# Designing a minibinder for a ferritin-like protein from Neglectibacter

A tryptophan on a loop, with a tyrosine just before it, marks this site on a ferritin-like domain-containing protein from Neglectibacter. Nearby helices add a largely hydrophobic surface, and a 66-residue minibinder meets both regions with two helices of its own. Every structure and outcome here is a computational prediction, not a measurement.

Target sequence: MELKLPVADASPYPQIQVRETSQLCARAMLSQLGGSASEMSTIAQYFYNSTVLAAKYPKIAEYFHRIAVVEMHHLSVFAQLTCLSGGDPRLWSYREGRTVYWSPSALFYSNDPAALLNRAVMGENRTITEYRRLSGELPDPCVKALLERLILDEEQHVLIFRQLLKEMGKGGRK

Starting binder: RRRLSPEEAEELRIYRNFYRFLRRQYRAFKEYARDNPGDSDDDRQFARAIRALIRFLARLIRRLLR

Predicted structure:
Amino acid sequence: MELKLPVADASPYPQIQVRETSQLCARAMLSQLGGSASEMSTIAQYFYNSTVLAAKYPKIAEYFHRIAVVEMHHLSVFAQLTCLSGGDPRLWSYREGRTVYWSPSALFYSNDPAALLNRAVMGENRTITEYRRLSGELPDPCVKALLERLILDEEQHVLIFRQLLKEMGKGGRK
Amino acid sequence: RRRLSPEEAEELRIYRNFYRFLRRQYRAFKEYARDNPGDSDDDRQFARAIRALIRFLARLIRRLLR
């Protein structure tokens, strides 16, 4: 049986727009663009995972690659929302009152597919939690609608990674 | 030159958009860092990572176009 799970939800993305500028919203969107747990970090991580797994685990590598492409769209959404909210959509974020450029220092380097998949599940769930928190805190309904739509993609990614882990565990486990 | 499937054409569009995005980000960083020097190790880490991603995307784009 071949695993053919879709990497994104089928529903269309809402229009990328804001009702008004907001520095609170701009900072929140920027943290998802260029922060340490941002879409930029996820893209870099999943490209790395795809690369190191390609020879021995081509199906897992292909899913990491395809999911990274979805995350590139998410990155574009956050960049546009940052700009529309009145922020500067560079690959940076606020930390302790100052602007800090994105860094690869938080990436996890391994060639163990189970370790990479478990880390990806944790990261996707953390992202879902953060998007729900922001959707509850930010007043702009256009931003809320976009965050809720992005969550649907992240939930699909969790399903994929959990299924891949399950398939790996079949090798003698009860 | 070769005909791309609808999926490959969409993938190519996304790669090219992200490639352009990263190139713009790198240019903006270089201009900012010239006038606002930060920690030199942090600046080098960002520059190296972004250049590596740009090269990686260029290879992916070339592979789709072969």

Each step mutates the baseline, the best binder so far, and is compared with it.

## Gln25Asn

Q: What does shortening Gln25 to asparagine do in the binder's first helix?

A: The predicted effect is positive, and Asn25 enters the baseline. Glutamine hydrogen-bonds to the target backbone at Pro89 and Leu91. Asparagine keeps only the Leu91 bond, still lying against Arg90 and Leu91. Elsewhere, binder Phe21 gains contact with target Leu33, while binder Gln45 loses its hydrogen bond to target Ser103. The shorter amide may let the helix settle more snugly.

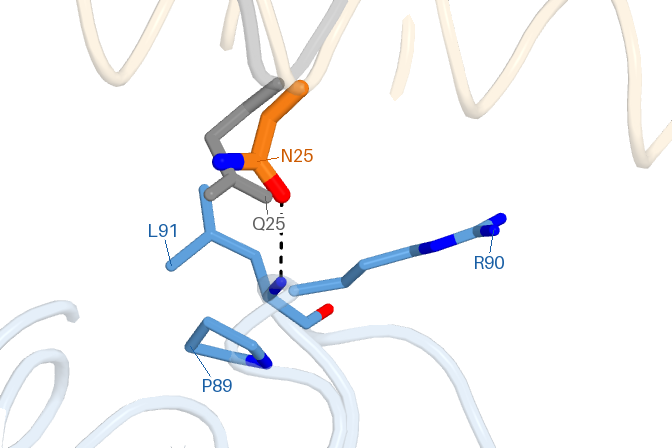
Gln25Asn beside target Pro89, Arg90 and Leu91, with the old side chain gray, the new one orange and target residues blue. Only one of the repeated predictions is pictured each time, with dashes for its possible hydrogen bonds; the discussion ignores those that don't recur across predictions.

## Tyr32Leu

Q: How does leucine fare in place of Tyr32, further along that helix?

A: Predicted affinity is lower. Tyrosine rests against the target's Trp92 and Tyr101, whereas leucine only grazes them and Arg90. It probably gives up the aromatic contact without offering anything in exchange.

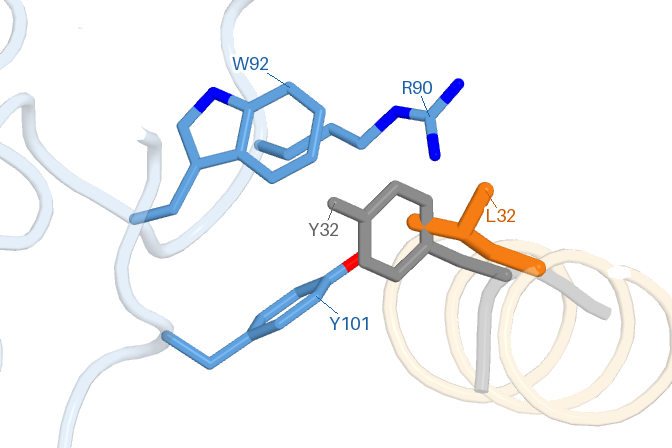
Tyr32Leu with target Arg90, Trp92 and Tyr101.

## Glu11Leu + Phe29Trp + Gln45Tyr + Phe46Trp

Q: What happens with these larger or more hydrophobic residues across both helices?

A: They are predicted to destabilize the complex greatly. Leu11 trades a salt bridge with target Arg66 for contact with Val69, which binder Tyr15 loses. Trp29 and Tyr45 stay beside target Tyr101 and Pro104, respectively. Trp46 adds a hydrogen bond to the target's Trp102 backbone but loses Leu91. No single mutation can be blamed.

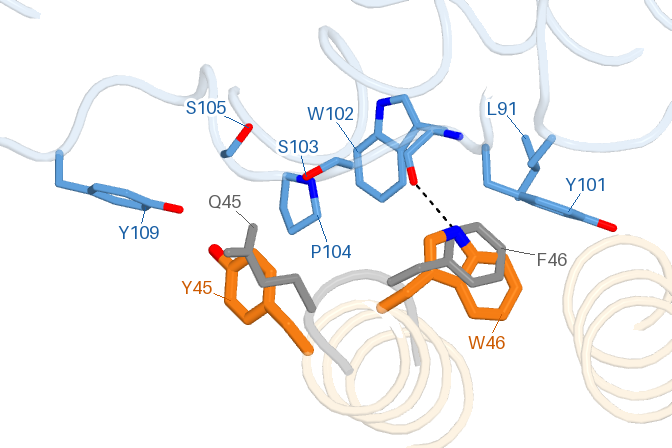
Phe46Trp and Gln45Tyr near target Leu91 and the stretch from Tyr101 to Ser105.

## Glu7Asp

Q: Does shortening an acidic side chain early in the first helix matter?

A: Predicted affinity is essentially unchanged, and Glu7 stays. Neither residue makes lasting contact with the target, and the charge is the same.

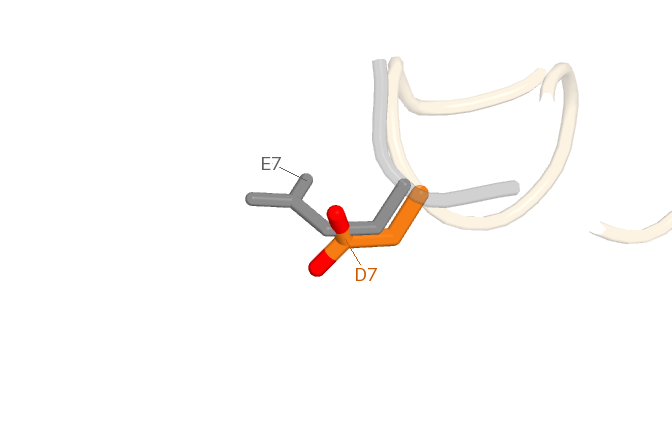
Glu7Asp, with no target residue close enough to draw.

## Phe46Tyr + Ala49Leu + Phe56Tyr + Leu60Phe

Q: What comes of adding bulk along the second helix?

A: The predicted effect is strongly negative. Each position keeps its target partners: Leu91, Tyr101 and Trp102 for Tyr46, Trp102 and Pro104 for Leu49, Phe47 for Tyr56, and His65 for Phe60. Binder Glu11 even gains a hydrogen bond to target His65, and binder Leu57 reaches target Phe47. These contacts do not explain the drop.

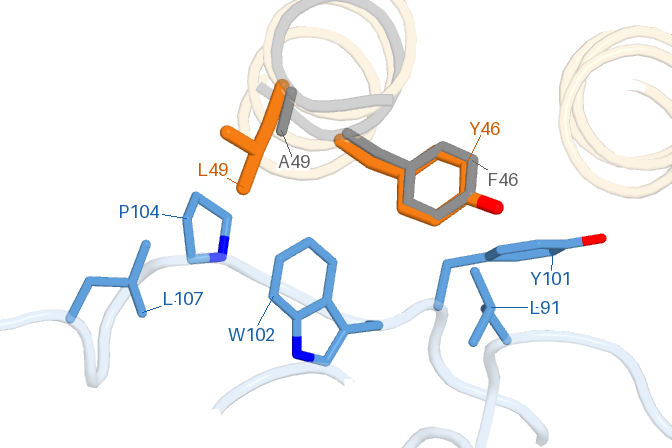
Phe46Tyr and Ala49Leu near target Leu91, Tyr101, Trp102 and Pro104.

## Asn25Pro + Phe46Trp + Ile50Met + Phe56Tyr

Q: How does a first-helix proline fare alongside these second-helix mutations?

A: Predicted affinity is far lower, and the binder cannot be placed reliably, so its new contacts are unknown. In the baseline, these positions meet target Arg90, Leu91, Tyr101, Trp102 and Phe47. Proline disrupts helices and cannot donate asparagine's hydrogen bond, making it a plausible but unproven cause.

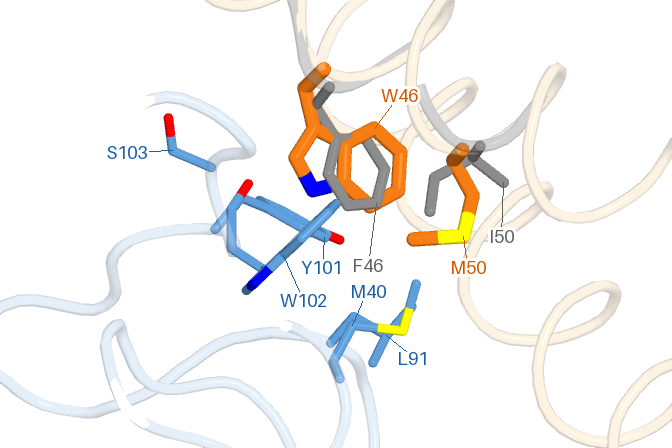
Phe46Trp and Ile50Met, laid onto the earlier design's pose, near target Met40, Leu91, Tyr101 and Trp102.

## Tyr15Val + Asn25Glu + Ala28Leu + Phe29Asn

Q: What follows from reworking the first helix this way?

A: The predicted effect is roughly neutral, and the baseline stands. Val15 keeps target Met72 but loses Val69 and the hydrogen bond to His65. Glu25 adds a salt bridge to target Arg90, while Leu28 and Asn29 stay against Arg90 and Tyr101, respectively.

Elsewhere, binder Glu11 and Gln45 gain hydrogen bonds to target His65 and Ser103. Binder Leu57 reaches target Phe47, and binder Phe21 loses target Leu33. Gains and losses may cancel.

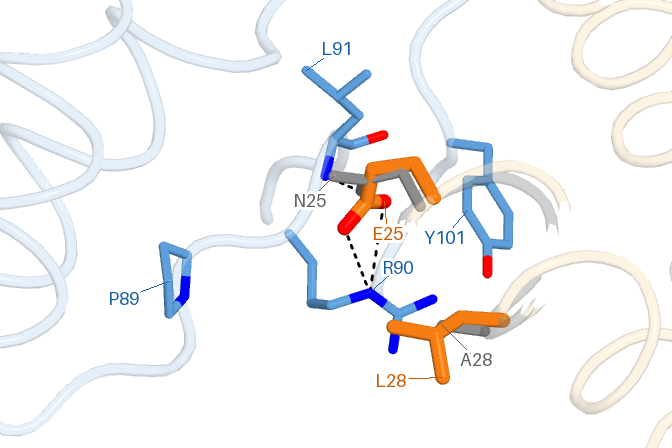
Asn25Glu and Ala28Leu beside target Pro89, Arg90, Leu91 and Tyr101.

## Phe21His

Q: What does histidine do in place of Phe21, midway along the first helix?

A: It is predicted to destabilize the complex. Phenylalanine touches the target's Leu33, Leu75 and Leu91, while histidine retains only Leu91. The smaller, more polar ring seems a poor match for this leucine cluster.

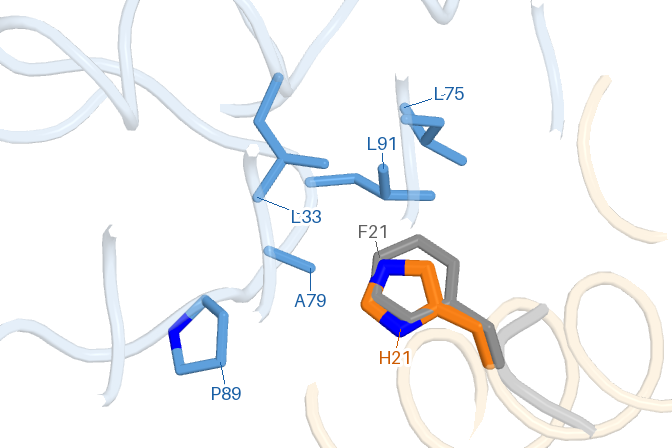
Phe21His among target Leu33, Leu75 and Leu91.

## Glu11Arg + Phe21Tyr + Ala28Leu + Ile50Val

Q: How do these first-helix mutations fare with a smaller residue in the second helix?

A: Predicted affinity is higher, and all four join the baseline. Tyr21 keeps the target's leucine cluster and adds a hydrogen bond to the Pro89 backbone. Arg11 lies against target Val69, giving up the salt bridge to Arg66. Leu28, like alanine, touches target Arg90. Val50 loses target Trp102 and only brushes Leu91. The tyrosine's added bond is an appealing explanation, but the credit belongs to the group.

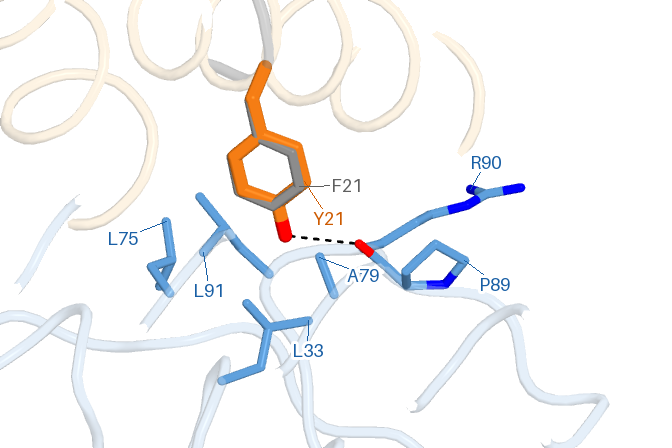
Phe21Tyr with target Leu33, Leu75, Pro89 and Leu91.

## Phe18Tyr + Leu22Gln + Phe46Trp + Ala49Glu

Q: What happens when polar groups enter hydrophobic positions on both helices?

A: The predicted effect is severely negative, with no trustworthy binding arrangement to inspect. In the baseline, Phe18 nestles among target Met40, Ile43, Met72 and Leu75, and Leu22 also touches Met40. Phe46 and Ala49 flank target Trp102. Burying polar groups here could be costly, though the individual effects cannot be separated.

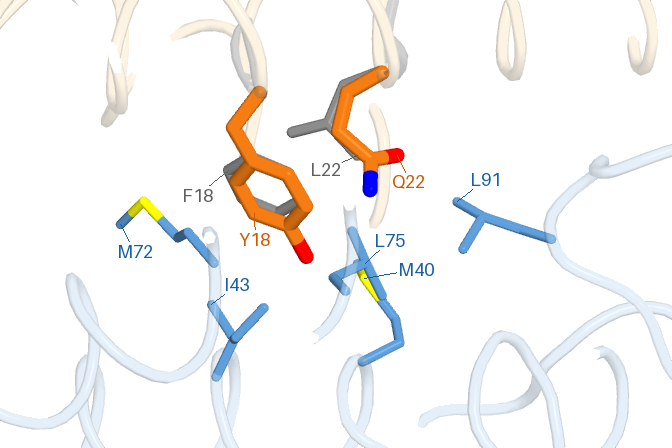
Phe18Tyr and Leu22Gln, laid onto the earlier design's pose, near target Met40, Ile43, Met72 and Leu75.

## Tyr32Asp

Q: What does a negative charge do at binder position 32?

A: Predicted affinity holds about level, and Tyr32 is retained. Aspartate loses target Trp92 but forms a salt bridge with Arg90 and a hydrogen bond to Tyr101, which it still touches. Binder Tyr21 also gains a hydrogen bond to the target's Leu91 backbone. Unlike leucine, aspartate appears to make up for the missing ring through polar interactions.

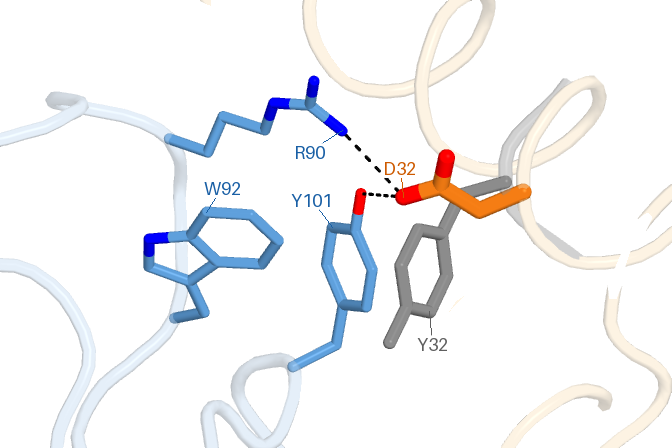
Tyr32Asp with target Arg90, Trp92 and Tyr101.

## Leu60Ala

Q: What is the effect of trimming Leu60, late in the second helix?

A: The predicted effect is negligible, so leucine remains. Alanine loses the contact with target His65, but binder Phe56 picks it up, which may compensate.

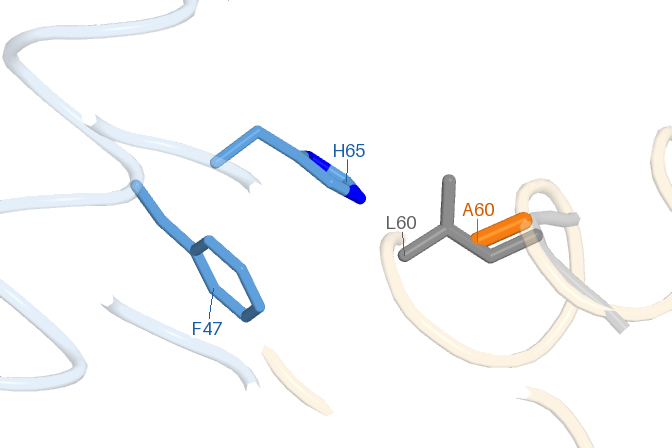
Leu60Ala near target Phe47 and His65.

## Phe46Val

Q: How does a small, branched residue fare at position 46 of the second helix?

A: Valine is predicted to destabilize the complex severely. Phenylalanine spans target Leu91, Tyr101 and Trp102, whereas valine touches only Ser103. Binder Tyr21 also loses target Leu33. Valine is probably too short to fill the space between the target's hydrophobic side chains.

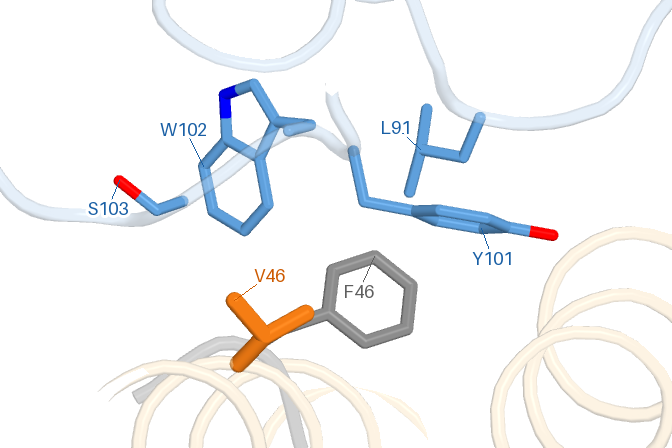
Phe46Val with target Leu91, Tyr101, Trp102 and Ser103.

## Phe56Leu

Q: Does the aromatic ring at position 56 of the second helix matter?

A: Predicted affinity hardly moves, and Phe56 is kept. Both residues lie against the target's Phe47, suggesting that an aliphatic side chain serves about as well.

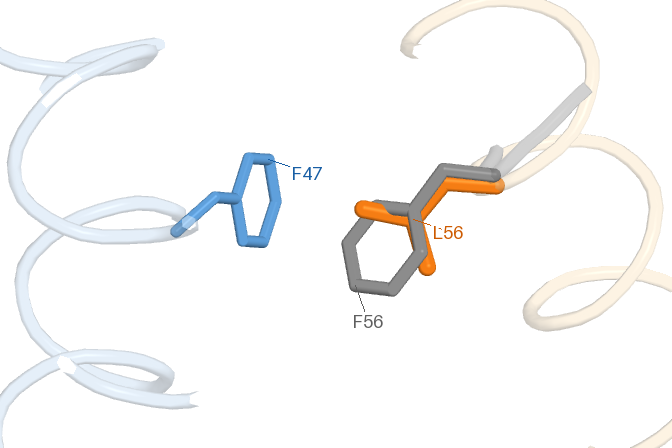
Phe56Leu beside target Phe47.

## Gln45Met

Q: What does methionine do in place of Gln45, early in the second helix?

A: The complex is predicted to be about as stable as before, and Gln45 stays. Methionine keeps the contact with target Pro104 and extends to Ser105, apparently to little benefit.

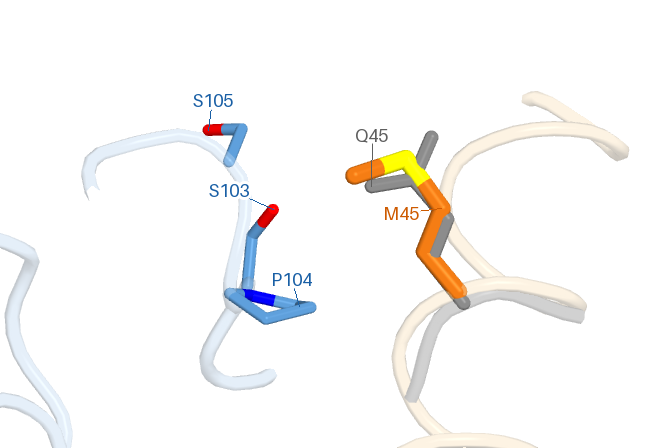
Gln45Met beside target Ser103, Pro104 and Ser105.

## Gln45Arg

Q: And a positive charge at the same position?

A: The predicted effect is again neutral, leaving the baseline unchanged. Arginine rests on target Pro104 as glutamine does, with no salt bridge. This position seems to accept long, flexible side chains of varied chemistry.

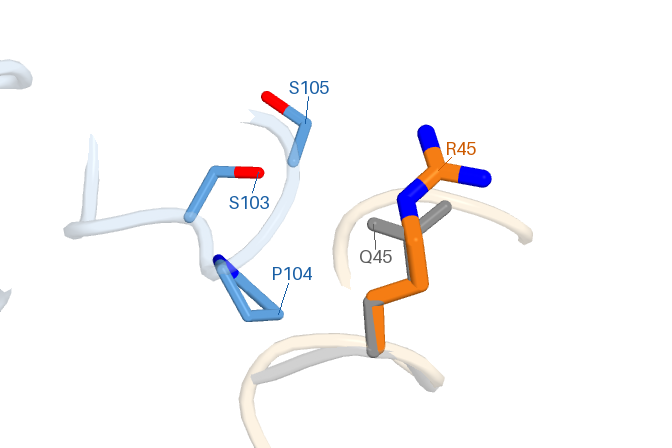
Gln45Arg beside target Ser103, Pro104 and Ser105.

## Tyr15Phe

Q: What comes of removing the hydroxyl from Tyr15 in the first helix?

A: Predicted affinity falls. Phenylalanine keeps target Val69 and Met72 but cannot hydrogen-bond to His65, which likely explains the loss. The Val15 variant also lacks this bond and comes out level, but it carries other mutations, and its Glu11 bonds to target His65 instead.

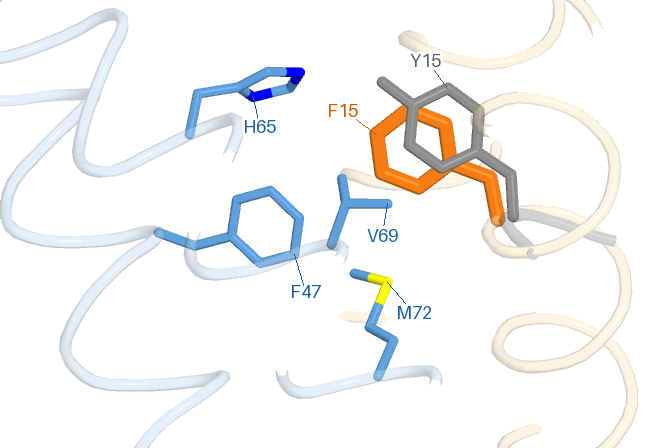
Tyr15Phe with target His65, Val69 and Met72.

## Phe46Trp

Q: How does tryptophan fare at binder position 46 on its own?

A: The predicted effect is negative. It keeps target Leu91, Tyr101 and Trp102 and adds a hydrogen bond to the Trp102 backbone, so the contacts alone do not explain the result. The larger ring may fit awkwardly, and it could contribute to the losses in the earlier combinations containing it.

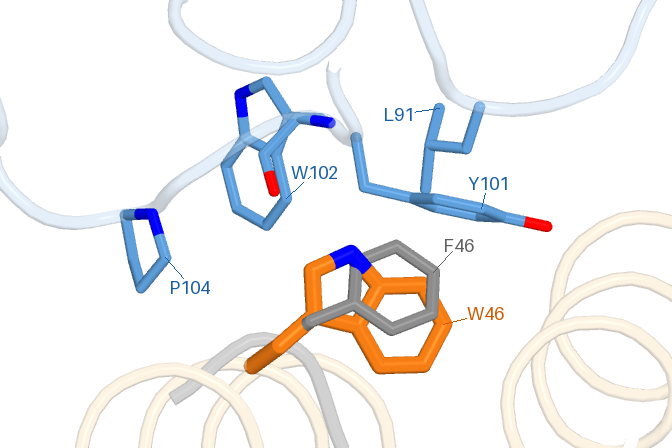
Phe46Trp with target Leu91, Tyr101, Trp102 and Pro104.

## The resulting design

The best binder carries Glu11Arg + Phe21Tyr + Gln25Asn + Ala28Leu + Ile50Val. Its predicted affinity is higher than the starting design's, and its interface is modelled with confidence.

Final binder: RRRLSPEEAERLRIYRNFYRYLRRNYRLFKEYARDNPGDSDDDRQFARAVRALIRFLARLIRRLLR

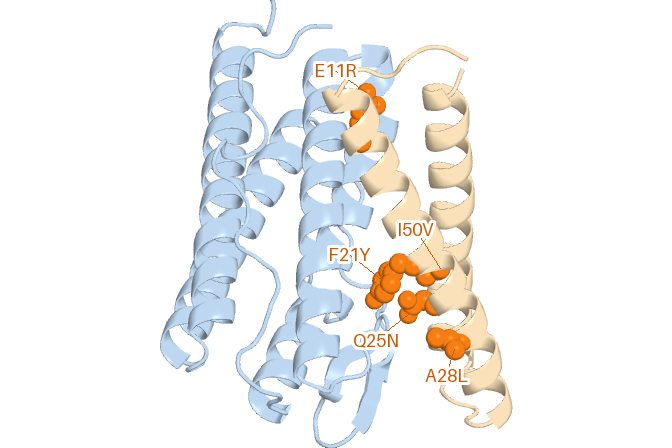
The final complex, with the target pale blue, the binder pale orange and side chains that differ from the start as orange spheres.

## What this target wants

The predictions favor phenylalanine at binder position 46, against target Leu91, Tyr101 and Trp102. At position 21 they favor phenylalanine or tyrosine against the target's leucine cluster. Binder Ile14, Phe18 and Leu22 cover the hydrophobic patch around target Met40 and Met72, though none is tested alone.

The favored polar contacts are from binder Tyr15 to target His65 and from binder Asn25 to the target's Leu91 backbone. Position 32 accepts either tyrosine, against target Trp92 and Tyr101, or aspartate, paired with Arg90 and Tyr101. Binder positions 7, 45, 56 and 60 tolerate the single mutations tried.

The predictions argue against valine or tryptophan at binder position 46, histidine at 21, leucine at 32 and phenylalanine at 15. Evidence against a mid-helix proline, polar groups in the hydrophobic patch and extra bulk along the second helix comes only from combinations. Fit appears to matter more than an added contact or hydrogen bond.